# Tuning a minibinder against a NUDIX hydrolase

The target is a NUDIX hydrolase, or possibly one domain of it: MMKRVFSAGGVVYKFENGDLKILLISTKEGKAWALPKGLIEKGENSKETALREIKEETGIDGKIVDEIGETSYWFVMDGEKYFKTVKYFLVEYTGGEITPQWEINSAEWFSPDEAVEKITYKTDREILKKAIEKIYGQNIKS

The starting minibinder is: QLIKEDLKFEELSEEFQEFIREVVEENPELSIDSLKALVVNGIVLAEIEDDNGKIYYIHADPF

The predicted pose of the binder on its target:
Amino acid sequence: MMKRVFSAGGVVYKFENGDLKILLISTKEGKAWALPKGLIEKGENSKETALREIKEETGIDGKIVDEIGETSYWFVMDGEKYFKTVKYFLVEYTGGEITPQWEINSAEWFSPDEAVEKITYKTDREILKKAIEKIYGQNIKS
Amino acid sequence: QLIKEDLKFEELSEEFQEFIREVVEENPELSIDSLKALVVNGIVLAEIEDDNGKIYYIHADPF
């Protein structure tokens, strides 16, 4: 019987000298690149979780700008079977320096093209692509 | 740098095969014909679609 767990995370972006940068983390001993996320804790809503996990995992501060979407997957941990749903937010960088913590091997800023190519899972890549579209829709109007 | 290799279902561990069967059995909206076993950068997983074309992963280990 599978347990349901809920997480939240975000696509964190900034503009550095006019260039869009996206924050990715690496996990699984550097084999996987992904979006920062973590379990929703007692008393938190998903937006609070997203910002807390981004800060805890990477050292980066941000603010919620929009909702992007969700991913879901099954996994096994310690003999228990899980179905996890992750809610992703668009997060604007507001400060902080990259300081990877917890199970995070590293965290880096990438150009949009590099981030799309680097991210490991197709479902995360779709979230990232939606985020990039939203970012450009906010900053470029014609 | 993204290394993706297809696997046959039979090449997966017996434990992972059983887990996948359980997932498909419990979730009839999933298209069993869409199931793909693969390795991405050394990480073993399965990919499957539901009736609406939404993609889900089944992981051999926690991420």

Every structure and outcome here comes from a model's predictions, not from an assay.

## 1. What do Q1L and N27M do in the binder's loops?

Prediction: This candidate is much less likely to bind, by the model.

Gln1 only grazes the target's Lys118, and leucine finds no stable partner. Met27 rests against target Trp74, as asparagine does, but binder Leu30 loses that ring, and binder Phe19 and Val23 lose target Met2. Adding hydrophobic side chains may unsettle the neighboring packing. The starting design remains the current lead.

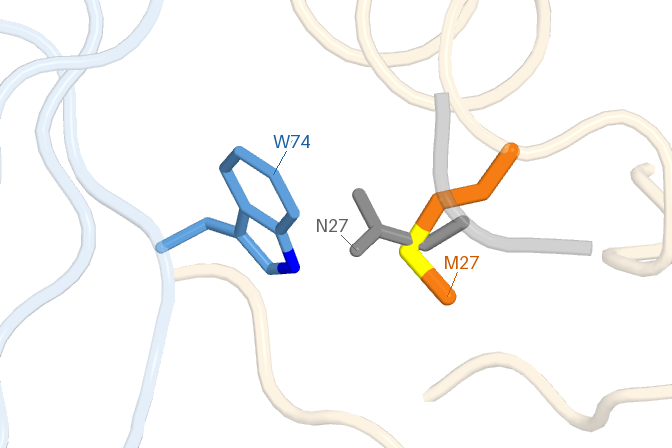
N27M beside target Trp74, with the old side chain in gray, the new one in orange and target residues in blue. Dashes in these pictures mark polar contacts in a single prediction; some don't hold up in repeat predictions, and the text doesn't count them.

## 2. How do E47Q and I55K fare on neighboring strands?

Prediction: The pair is predicted to bind far worse and is dropped.

In the current lead, both positions skim the target's Lys122, and Ile55 also brushes target Thr123. The model cannot place the candidate reliably, so its contacts are unknown. Removing a negative charge and adding a positive one near a lysine could be electrostatically costly.

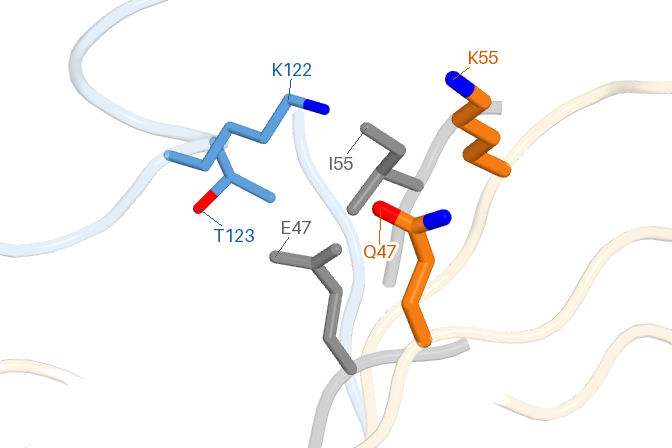
I55K and E47Q with target Lys122 and Thr123.

## 3. What happens with V23A and E26Q in the first helix?

Prediction: The candidate is far inferior by the score, and the lead stands.

Binder Val23 sits against the target's Met2 and Trp74, while binder Glu26 hardly reaches Met2. No dependable bound structure emerges. Alanine may be too short to cover that hydrophobic patch, though the lost charge could also matter.

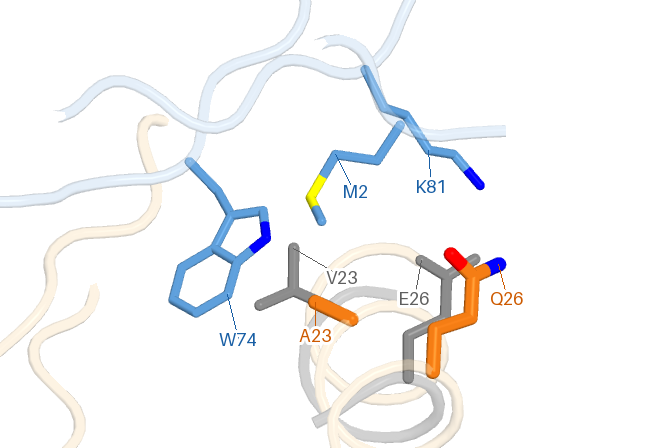
V23A and E26Q with target Met2, Trp74 and Lys81.

## 4. What about the loop mutations L30I and D61E?

Prediction: This candidate is predicted to bind more weakly and is set aside.

Glu61, longer than aspartate, turns a glancing contact with the target's Lys28 into a salt bridge. However, Ile30 gives up leucine's contact with target Trp74, and binder Phe19 and Val23 slip off target Met2. The new charge pair apparently cannot make up for the lost packing.

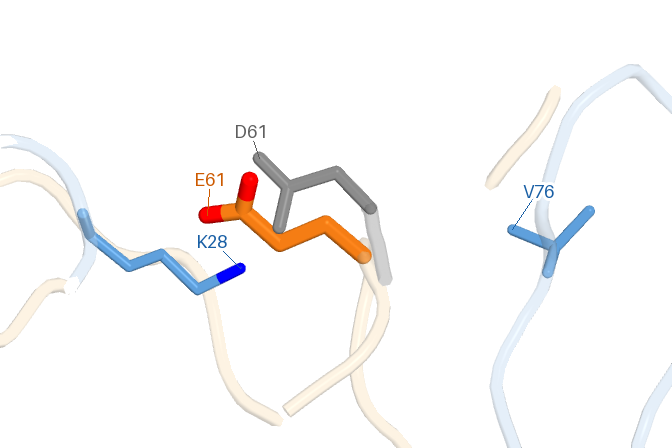
D61E with target Lys28 and Val76.

## 5. How does the binder respond to E26R and N41M?

Prediction: By the model, it is far less likely to bind, so neither mutation is kept.

Helix residue Glu26 lies at the fringe of the target's Met2, and loop residue Asn41 just reaches target Lys31 and Thr120. The candidate's placement is uncertain, and these faint contacts do not explain so large a drop.

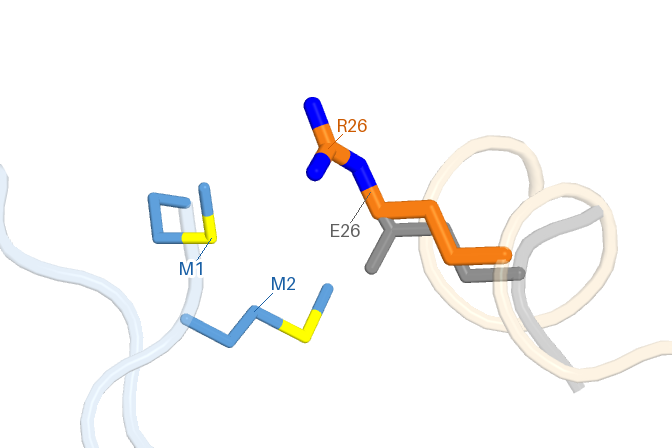
E26R with target Met1 and Met2.

## 6. What comes of pairing E26W with I43A?

Prediction: The candidate is inferior by the score, leaving the current lead in place.

Despite its size, Trp26 in the binder's helix only brushes target Met1. On the third strand, shortening Ile43 removes its contact with target Ala32, and binder Leu45 loses target Tyr121. The pair seems to give up useful packing for little in return.

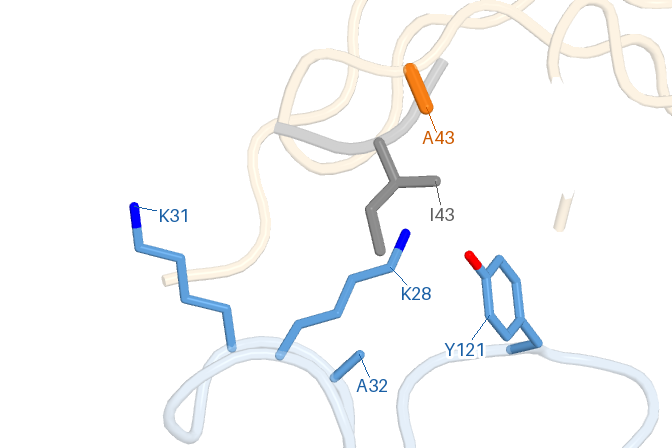
I43A with target Lys28, Lys31, Ala32 and Tyr121.

## 7. Where do V23I and Y56L take the design?

Prediction: It is predicted to bind about as well as before, and the lead is unchanged.

On the fourth strand, binder Tyr56 spans the target's Ser72, Trp74 and Phe83, whereas leucine reaches only Trp74. Ile23 also holds Trp74 but loses target Met2. Other contacts shift in both directions. Keeping Trp74 covered may matter more than the exact side chains covering it.

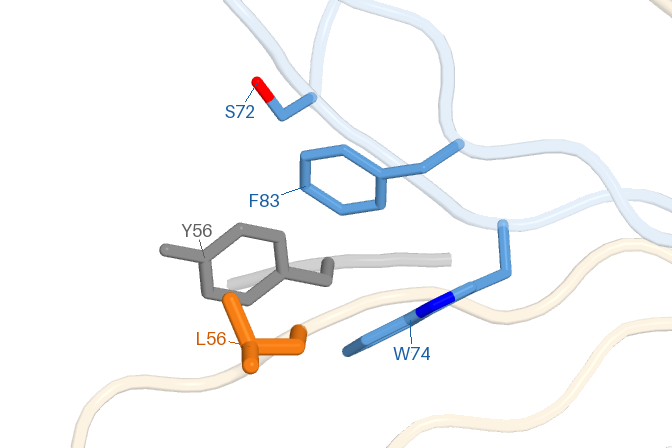
Y56L with target Ser72, Trp74 and Phe83.

## 8. What if V23I is paired with F63W?

Prediction: This candidate is predicted to bind much more weakly and is discarded.

The binder's terminal Phe63 lies against target Thr27 and Lys28. Tryptophan moves instead to target Lys37, Tyr73, Tyr121 and Asp124, while Ile23 keeps only target Trp74. Since V23I is tolerated in candidate 7, suspicion falls on the bulky new ring, although its contacts show no clear fault.

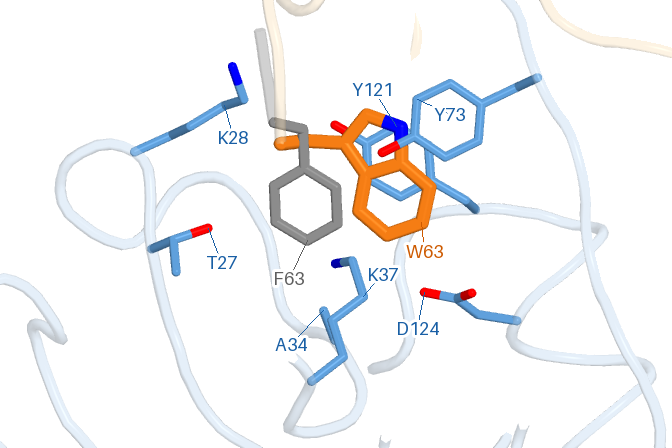
F63W with target residues including Thr27, Lys28, Lys37, Tyr73, Tyr121 and Asp124.

## 9. What is the effect of F19D with Y57P?

Prediction: The pair is predicted to bind worse and is not carried forward.

Phe19, in the binder's helix, nestles among the target's Met2, Trp74, Phe75, Val76 and Lys81. Aspartate, short and charged, retains only Val76. On the fourth strand, Pro57 keeps a backbone hydrogen bond to target Trp74 but trades target Tyr121 and Lys122 for Tyr73 and Thr123. Losing the Phe19 ring is a plausible cause, though proline also suits strands poorly.

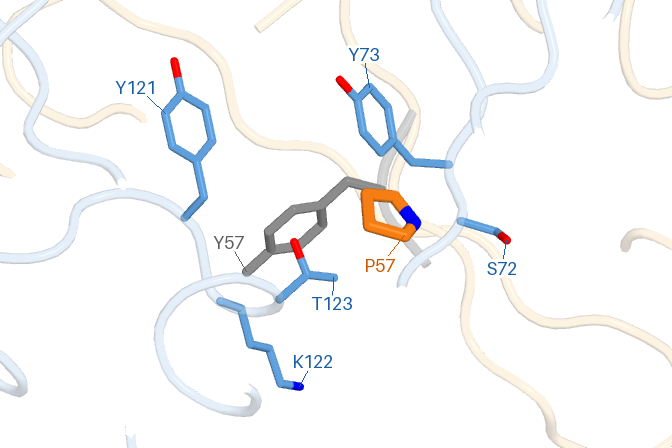
Y57P with target Ser72, Tyr73, Tyr121, Lys122 and Thr123.

## 10. How do H59M and F63Q play out near the C-terminus?

Prediction: The candidate is more likely to bind, by the model, and becomes the current lead.

Met59 preserves histidine's backbone hydrogen bond to target Trp74 and its packing against target Tyr73 and Tyr121, though not Phe75. Gln63 leaves target Thr27 and Lys28 for those same two tyrosines, and its backbone hydrogen-bonds to Tyr73. A nonpolar side chain at 59 and a slimmer, polar terminus may both suit this aromatic site, but their effects cannot be separated.

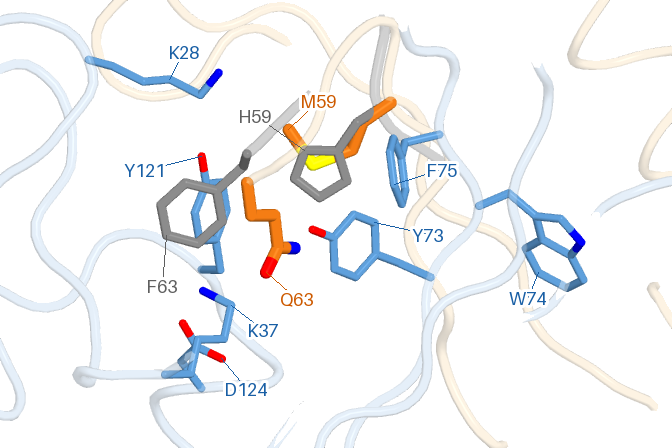
F63Q and H59M with target residues including Lys28, Tyr73, Trp74, Phe75 and Tyr121.

## 11. What do E22D and Y57W bring?

Prediction: This candidate is predicted to bind far more weakly than the current lead, which stays.

Binder Glu22 touches the target's Met2 and forms a salt bridge with target Lys81. Binder Tyr57 leans on target Tyr121 and hydrogen-bonds to the backbone of target Lys122. The model finds no convincing arrangement for the candidate. Aspartate may fall short of the lysine, and tryptophan may crowd the space beside the strand.

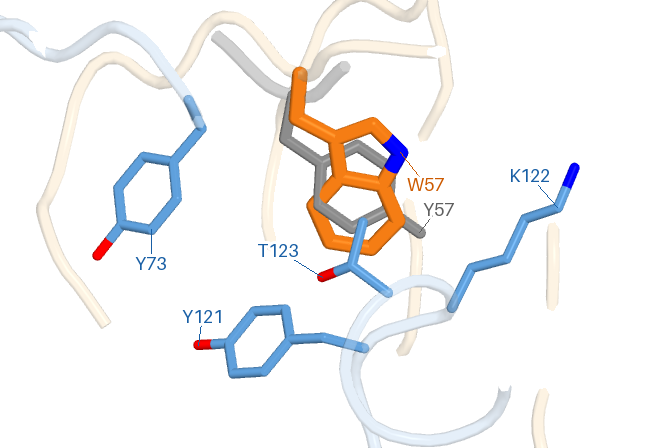
Y57W with target Tyr73, Tyr121, Lys122 and Thr123.

## 12. How about F19E together with E47R?

Prediction: The result is far inferior by the score, and both mutations are left behind.

The bound structure is again uncertain. As in candidate 9, an acid replaces the binder ring that fills the largely hydrophobic patch around target Trp74. Arg47 also puts a positive charge where glutamate skirts target Lys122. Either could be responsible.

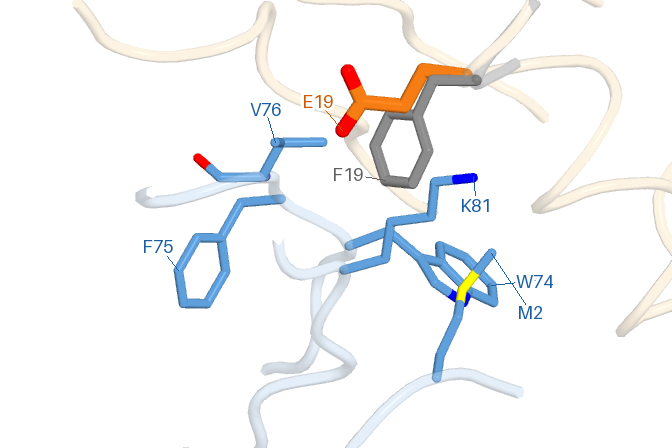
F19E, laid onto the earlier design's pose, with target Met2, Trp74, Phe75, Val76 and Lys81.

## 13. What do L2Y and P62A change near the two ends?

Prediction: The model rates the candidate much less likely to bind, so the lead holds.

Leu2 packs against the target's Thr120, while tyrosine makes only glancing contacts there and nearby. Ala62 keeps proline's backbone hydrogen bond to target Lys28 and its contact with target Phe75, but loses target Met77. Looser packing and a more flexible tail might both contribute.

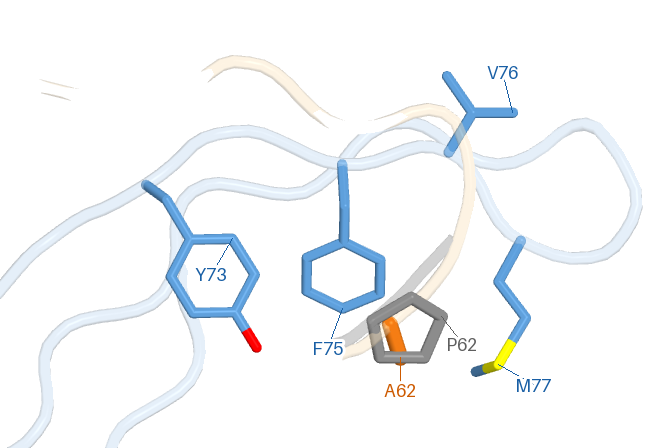
P62A with target Tyr73, Phe75, Val76 and Met77.

## 14. How do Y57A and M59F work out on the fourth strand?

Prediction: This candidate is predicted to bind much more tightly and takes over as the current lead.

Both positions keep their backbone hydrogen bonds to target Trp74. Ala57 gives up tyrosine's contacts with target Tyr121 and Lys122, while Phe59 adds target Phe75 to its neighbors Tyr73 and Tyr121.

Around them, binder Ile43 gains target Tyr121, binder Glu47 settles against target Lys122, and binder Lys54 hydrogen-bonds to target Ser72. Some contacts vanish, including the current lead's earlier salt bridge from Asp61 to target Lys28. Removing the bulky tyrosine may let the binder's sheet seat more snugly.

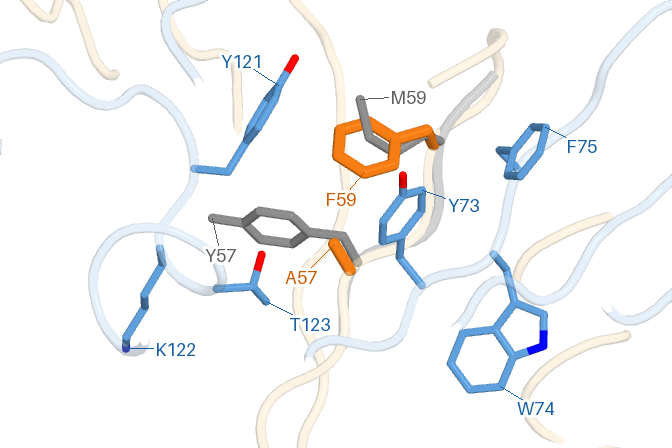
M59F and Y57A with target Tyr73, Trp74, Phe75, Tyr121, Lys122 and Thr123.

## 15. What follows from I20V and F59M?

Prediction: The candidate is about level by the score, and the lead is retained.

Binder helix position 20 makes no lasting target contact with either side chain. Met59 now reaches target Tyr73, Phe75 and Tyr121, just as phenylalanine does, and keeps the backbone bond to target Trp74. This suggests that the gain in candidate 14 owes more to Ala57 than to Phe59.

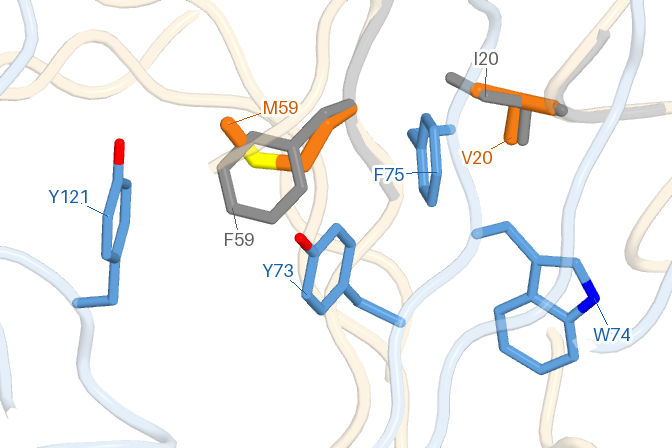
F59M and I20V with target Tyr73, Trp74, Phe75 and Tyr121.

## 16. And what if F59M comes with I55G?

Prediction: It is roughly as likely to bind, by the model, so the lead does not change.

On the fourth strand, Gly55 loses isoleucine's packing against target Lys122, and binder Lys54 loses its bond to target Ser72. Met59 again touches all three target rings, and binder Asn27 and Pro62 regain target Trp74 and Phe75, respectively. The side chain at 55 appears dispensable here.

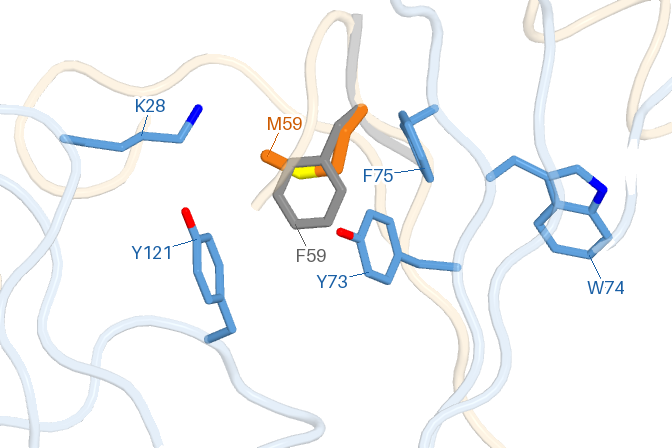
F59M with target Lys28, Tyr73, Trp74, Phe75 and Tyr121.

## What this target wants from a binder

The best design is candidate 14, which differs from the start by Y57A, H59F and F63Q. It has a confidently modelled interface and is predicted to bind far better.

Its sequence is: QLIKEDLKFEELSEEFQEFIREVVEENPELSIDSLKALVVNGIVLAEIEDDNGKIYAIFADPQ

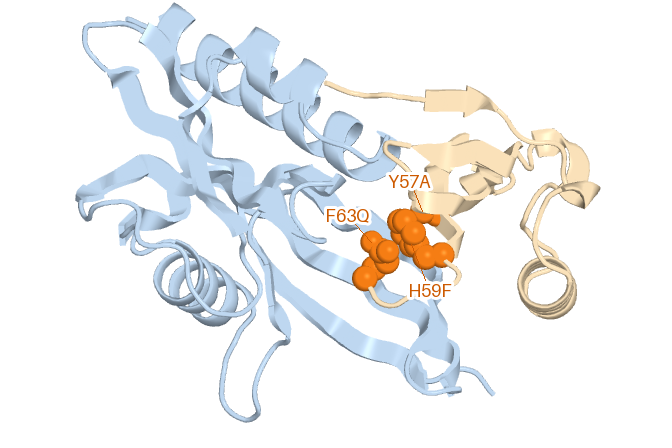
The whole final complex, with the target in pale blue, the binder in pale orange and the side chains that differ from the start as orange spheres.

The predictions favor a binder strand that pairs with the backbone of target Trp74 through positions 57 and 59. Small alanine works best among the residues tried at 57, while either phenylalanine or methionine at 59 fits among target Tyr73, Phe75 and Tyr121. At 63, they favor glutamine, which ends up hydrogen-bonded to both target tyrosines.

They also favor hydrophobic cover for target Trp74, supplied by binder Phe19, Val23, Leu30, Tyr56 and Ile58, with some latitude at 23 and 56. Around this core, the best design keeps binder Glu22 against target Lys81, Glu47 by target Lys122, Ile43 on target Tyr121, Leu2 on target Thr120 and Pro62 on target Met77.

The predictions disfavor acids at binder position 19, alanine at 23 or 43, proline at 57, tryptophan at 57 or 63, and added positive charge near target Lys122. Each is tested only alongside another mutation, so these cautions remain inferences.